# Fitting a helical minibinder to a flavodoxin-like domain

How can a small protein cover a surface where methionines, tyrosines and alanines lie among charges of both signs and exposed loop backbone? It has to bury nonpolar surface while finding partners for the polar groups it takes out of water. This is the problem posed by our target, a eukaryotic flavodoxin-like domain-containing protein. The binder has 64 residues and meets it with two helices and their connecting loop.

Target sequence: MAPKIAIVFYSMYGHIRQLAEAEKAGIEKAGGTADLFQVPETLPQDVLDKMHAPAKPTDIPVLEDPSELEKYDGFLLGVPTRYGNFPAQWKAFWDKTGKQWATGGFYGKYAGVFISTASAGGGQESTALAIMSTLAHHGIIYVPLGYAKAFGILTDLSELRGGSAWGAGTFAGADGSRQPSDKEKELATIQGEWFYNTVKKSLGGTEGGSQAATAAAAPKEGRSKEQGSKEQPSPVKDTKEGPCGLPNKCAIL

Starting binder: GLSPEETEEILDNMLEMMTDFIENYHLDNPDVDYKEDPDMQEFIDLYDKFYKFMRRWYEEQKKQ

Structure prediction before any mutation:
Amino acid sequence: MAPKIAIVFYSMYGHIRQLAEAEKAGIEKAGGTADLFQVPETLPQDVLDKMHAPAKPTDIPVLEDPSELEKYDGFLLGVPTRYGNFPAQWKAFWDKTGKQWATGGFYGKYAGVFISTASAGGGQESTALAIMSTLAHHGIIYVPLGYAKAFGILTDLSELRGGSAWGAGTFAGADGSRQPSDKEKELATIQGEWFYNTVKKSLGGTEGGSQAATAAAAPKEGRSKEQGSKEQPSPVKDTKEGPCGLPNKCAIL
Amino acid sequence: GLSPEETEEILDNMLEMMTDFIENYHLDNPDVDYKEDPDMQEFIDLYDKFYKFMRRWYEEQKKQ
């Protein structure tokens, strides 16, 4: 039983897009597939030009109608932060989801998150926390990255590295010139693999899925679960420390 | 005085504030042409100048 995964992102300067591709690579490493989508842009093109935004990728479809996500079992959500929260483009997307809220269109689906900020103290964890409220209102089940598959990367202080137990991440720098590092992409790949396997395990516990309980009924838990666990360490061997150390957190306005 | 790292953090926060402001203006006013709002038009021009200043500043830091 192969879960259907969407990777949905907004990216003004391309950093989240690169992490989204690493997340997709992680899902493929696990033997799955994922469809990439970009969140609709809300800014006029001439404004984007004055903001020096690169052209949007033409090979990644824009997700105009949230109802398209209803056919997926899980979502990985790529979010550049604005003051520890979604950017306006993401908020506009969620504002279109009233039908799904009312019908339970996303209820019981899984989501993970990956986030970019300009600087190390720029709110990657607080953005993840803000996202939880939106997920809860739709009844979407959050899947953390955690430490177990990423312990070496997440505990390594030898170089600047985005991401946390909440999900993968990167730091773009103020002008967007810093590109995601190899460790940041590796963390996103680990997250993609972990997310896919987690969703797959949850769906496999329902025996291939002809069971249609009414949506209001409490489902019977404990249908076939426990599918052999093989622990995989995920150490990171590259410990090169980056030259840009920030002595202080970013200020919160 | 101020280290390059401290200066970078300040510039990052300023650009993020300006970005967020522009984004929310257009979200709140989806049918308004910003070219008919002289204050917003001027603000976007200031964004362009600030962005160019930041690019020059970062290029100069890379040489040092």

All structures and binding effects here are computed predictions, and none is an experimental measurement.

## Along the target's D175 loop

Q: Will M54K, in binder helix 2, let the starting design engage the target more strongly?

A: Yes, the prediction is for stronger binding. Binder M54 rests against target A174, whereas lysine forms a salt bridge with target D175 and a hydrogen bond to S177. A positive charge probably suits this acidic loop. Nearby, binder L15 also comes into contact with target D175, although a few contacts elsewhere are lost. M54K is carried forward.

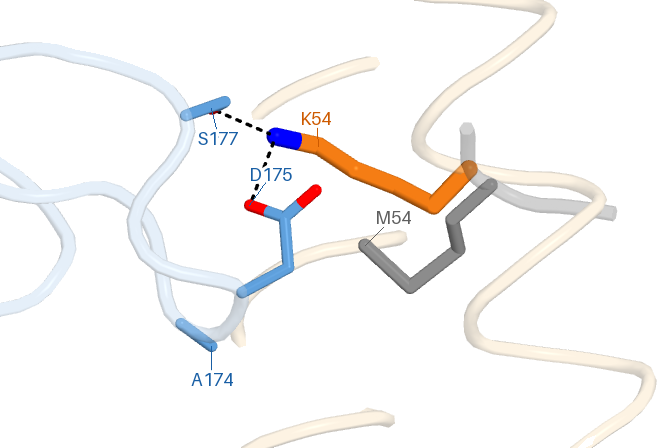
M54K beside target A174, D175 and S177, with the old side chain gray, the new one orange and target residues blue. The close-ups each come from a single predicted structure, whose polar contacts are dashed; the description keeps to bonds found in a majority of the models.

Q: Would swapping the best design so far for its Y58M variant improve our binder?

A: No, it is predicted to be a lateral change. Binder Y58, in helix 2, touches target S177, while methionine finds no lasting partner. That ring contact apparently adds little. Y58 stays.

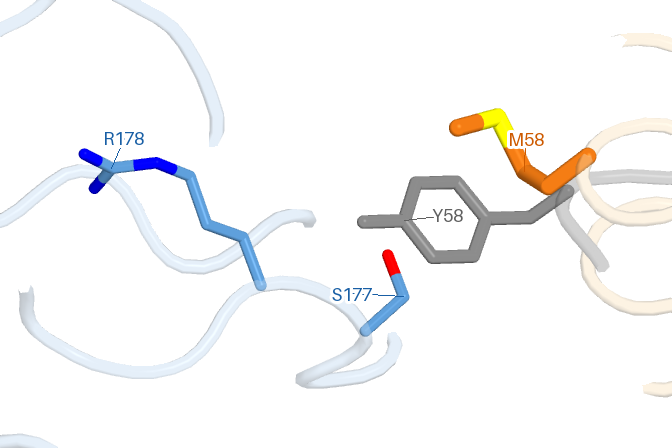
Y58M near target S177 and R178.

Q: Should I prioritize D12W, in helix 1, when choosing which binders to make?

A: No, predicted binding falls. Binder D12 fits against target A118, G173 and A174 and hydrogen-bonds to the A174 backbone. The tryptophan design cannot be placed reliably, but its bulk and the loss of that bond plausibly outweigh any relief from removing a negative charge near target D175. D12 stays.

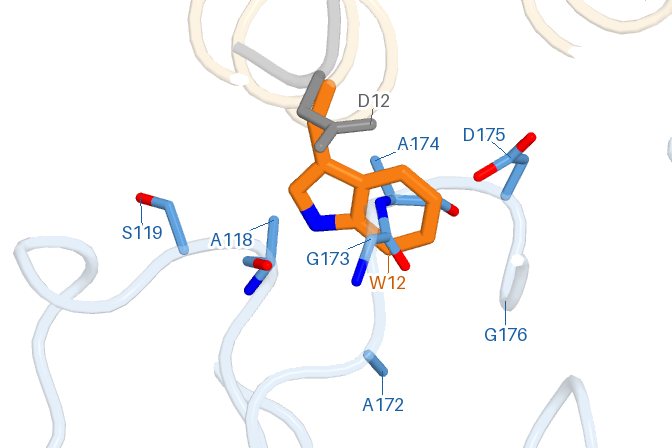
D12W laid onto the earlier design's pose, by target A118, G173, A174 and D175.

## Around target M51 and H52

Q: I'm tempted to drop D48L from the panel. Would that mean missing a better binder?

A: No, drop it, as modelled binding declines sharply. Binder D48, in helix 2, hydrogen-bonds to target H52, which a leucine side chain cannot do. No dependable pose emerges, so the importance of that bond is an inference.

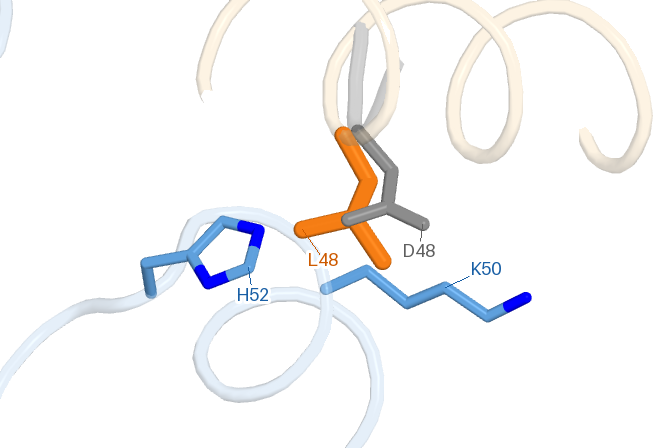
D48L overlaid on the earlier design's pose, with target K50 and H52.

Q: How does a design with both I22W and Y51R compare with the best design so far?

A: It is predicted to underperform by a wide margin. Binder I22, in helix 1, lies against target M51. Binder Y51, in helix 2, contacts target Y13, H52 and D175 and hydrogen-bonds to the D175 backbone. The new design's placement is uncertain. Tryptophan may crowd the methionine, or arginine may be a poor stand-in for a ring, and we cannot separate the effects. Neither substitution is kept.

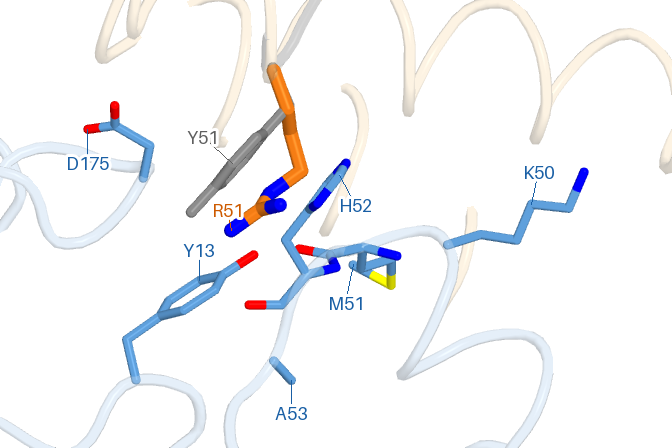
Y51R set on the earlier design's pose, among target Y13, M51, H52 and D175.

## The target helix from A88 to D95

Q: How would you rate L27Y, in helix 1, as a modification to binding?

A: Beneficial, according to the prediction. Binder L27 reaches only target A88. Tyrosine extends along K91, A92 and D95 as well, and hydrogen-bonds to D95. A ring with a polar tip seems well matched to a patch of alanines bordered by an acid. Binder Y34 also regains a hydrogen bond to target D46. L27Y joins M54K in the best design so far.

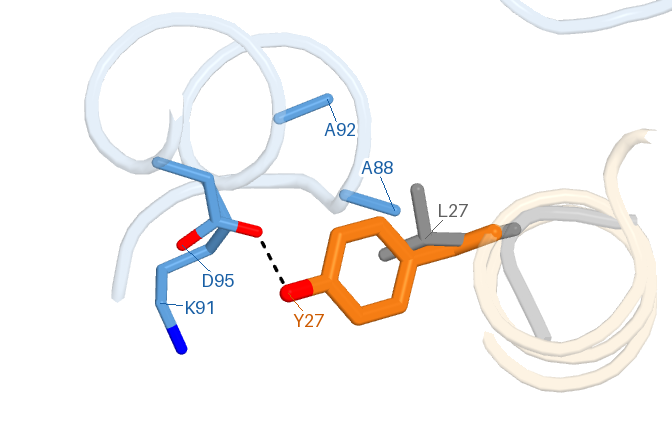
L27Y with target A88, K91, A92 and D95.

## Across target Y13, R82 and their neighbours

Q: Will Y47H, in helix 2, give the binder a stronger hold on the target?

A: No, the computed hold is weaker. Histidine preserves binder Y47's contact with target M51 but loses its hydrogen bond to target Y13, probably because the shorter side chain cannot span the distance. Y47 stays.

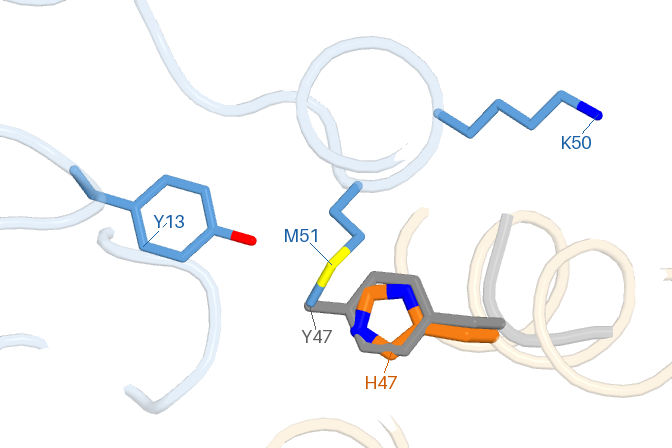
Y47H near target Y13, K50 and M51.

Q: Would replacing the best design so far with one carrying I22M and Y51H be an improvement?

A: No, a large setback is predicted. Binder I22 normally meets target M51, and binder Y51 meets target Y13, H52 and D175, but the altered design has no trustworthy pose. A flexible methionine or a smaller, more polar ring might fit poorly, and either could be responsible. Both are set aside.

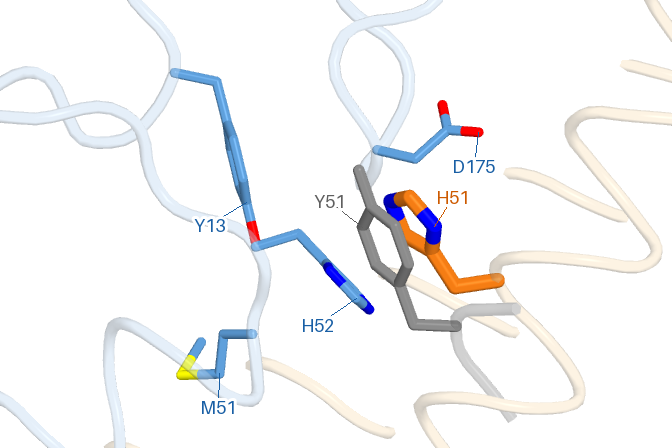
Y51H among target Y13, M51, H52 and D175.

Q: Does E23N, in helix 1, deserve priority among the binders to make?

A: No, expected binding falls steeply. Binder E23 forms a salt bridge with target R82, hydrogen-bonds to Q89 and touches L43. The asparagine design's contacts are unresolved, but a shorter, neutral side chain gives up the salt bridge and probably the reach to Q89. E23 stays.

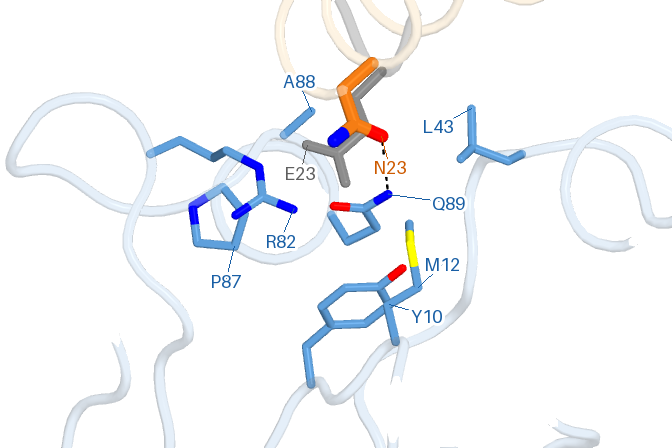
E23N with target L43, R82 and Q89.

Q: If I leave out the design combining L15Y and T19I, both in helix 1, do I miss a better binder?

A: No, leave it out, since predicted binding declines. Binder L15 touches target A174 and D175, while tyrosine keeps A174 and trades D175 for a hydrogen bond to target Y13. Isoleucine retains binder T19's contacts with target M12 and M51 and adds R82. However, binder E23 loses target L43, and binder Y51 loses target Y13. The new contacts may come at the expense of more useful ones, though neither substitution can be singled out.

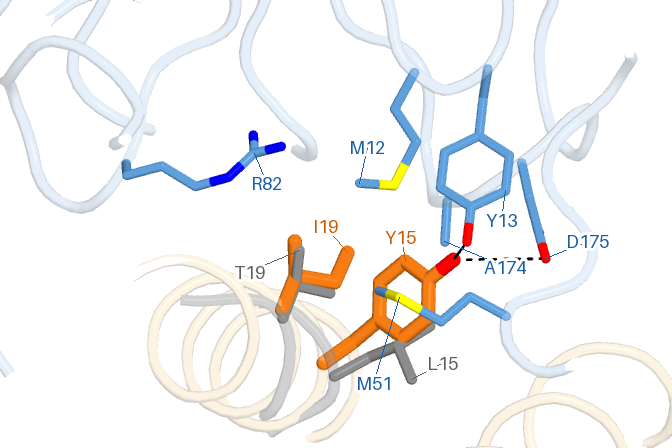
L15Y and T19I among target M12, Y13, M51, R82, A174 and D175.

Q: How does L15V measure up against the best design so far?

A: It is expected to underperform. Valine loses binder L15's contacts with target A174 and D175, and binder D12 and Y51 slip away from target G173 and Y13, respectively. Valine is probably too short to reach the loop, and it is also less at home in a helix. L15 stays.

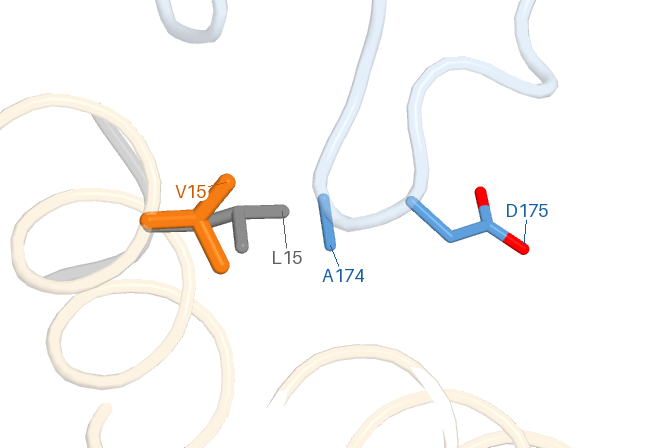
L15V beside target A174 and D175.

Q: How do E9L and E16Q, made together in helix 1, rate as a modification?

A: Harmful to binding, the prediction suggests. Binder E9 only grazes target S119, and leucine makes no stable contact. Binder E16 leans on target R82 and hydrogen-bonds to the Y83 backbone, whereas glutamine merely brushes A118 and A174. Binder D12 also loses its bond to target A174. These losses could explain the decline, but neither substitution is tested alone. Neither is kept.

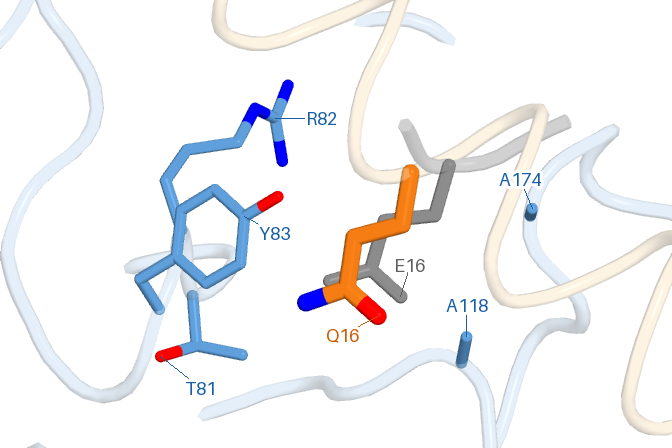
E16Q with target R82, Y83, A118 and A174.

## The surface between target V47 and D175

Q: Will Y51F let the binder engage the target more strongly?

A: No, about as strongly, by prediction. Like binder Y51, phenylalanine sits against target Y13, H52 and D175, and binder R55 gains a hydrogen bond to the D175 backbone. The tyrosine hydroxyl appears dispensable, but the best design so far remains unchanged.

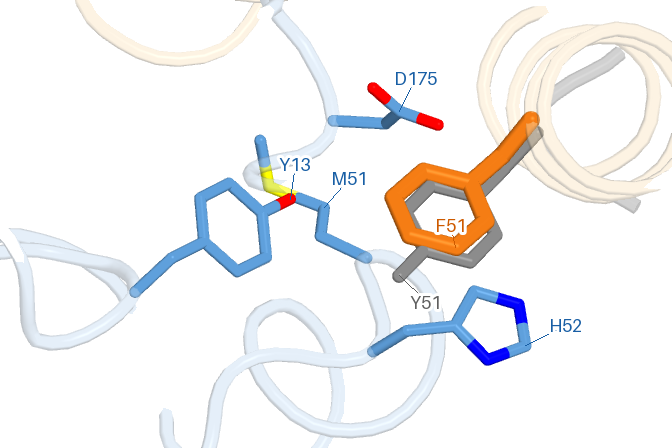
Y51F beside target Y13, M51, H52 and D175.

Q: Would trading the best design so far for its I22Y variant improve it?

A: No, this is a large predicted setback. Binder I22 rests on target M51, while the tyrosine design yields no reliable arrangement. This substitution comes alone, so it shows that position 22 is sensitive in itself, perhaps because a large ring lacks room. I22 stays.

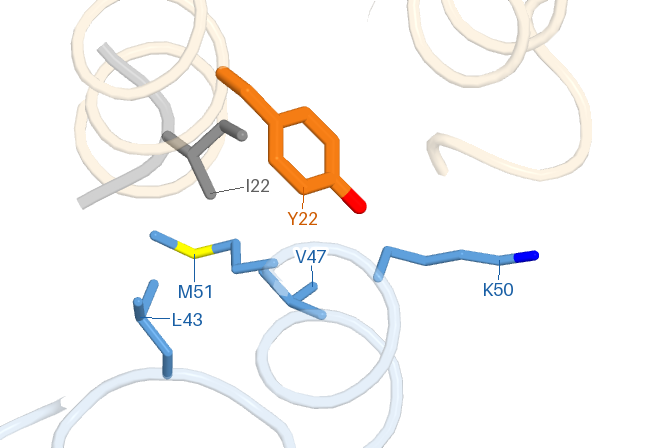
I22Y near target L43, V47, K50 and M51.

Q: Should I prioritize a design that pairs F43T with Y51F, both in helix 2?

A: Yes, predicted binding rises greatly. Y51F alone makes little difference, which points to F43T, either by itself or in concert with F51. Yet neither phenylalanine nor threonine at binder position 43 steadily touches the target, and F51 keeps the tyrosine's partners.

Elsewhere, binder E23 adds packing against target R82, binder E16 moves from target R82 and Y83 to A118, and binder L15 loses target D175. Binder D33 approaches the similarly charged target D46. These mixed shifts do not explain so large a gain, though a change in how the binder's helices settle together might. Both substitutions are kept.

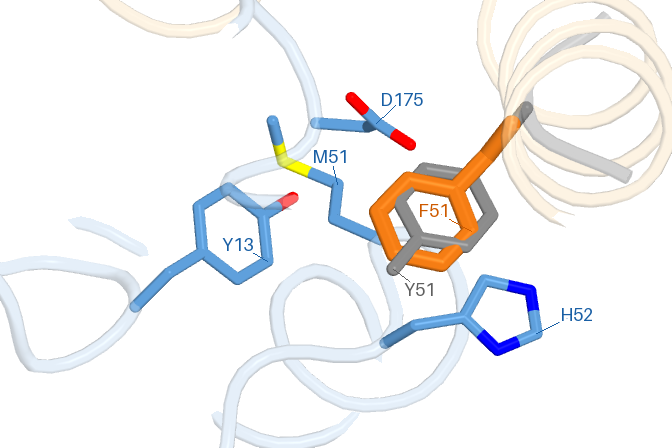
Y51F in the paired design, with target Y13, M51, H52 and D175.

## The whole interface

The best design overall carries L27Y, F43T, Y51F and M54K. It is predicted to bind far better than the starting design, and its interface is modelled with confidence.

Final binder: GLSPEETEEILDNMLEMMTDFIENYHYDNPDVDYKEDPDMQETIDLYDKFFKFKRRWYEEQKKQ

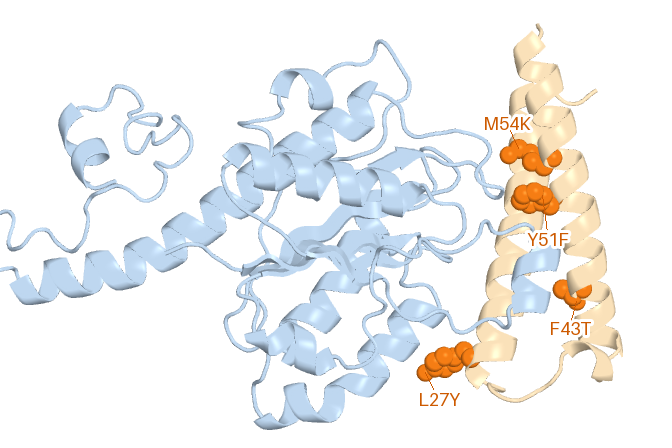
The whole final complex, with the target pale blue, the binder pale orange and side chains that differ from the start as orange spheres.

What does this target want? The predictions favor polar side chains that reach specific partners: binder E23 for target R82 and Q89, binder D48 for target H52, binder D12 for the target's A174 backbone, and binder K54 for target D175 and S177. They favor tyrosine at binder positions 27 and 47, where it bonds to target D95 and Y13, respectively, while either phenylalanine or tyrosine serves at 51. Leucine at 15 and isoleucine at 22 supply aliphatic packing. Threonine is favored at 43, at least alongside F51, despite having no steady target partner.

The predictions argue against replacing the binder's acids at 12 and 48 with bulky nonpolar groups, shortening the side chains at 15, 23 or 47, or putting a large ring at 22.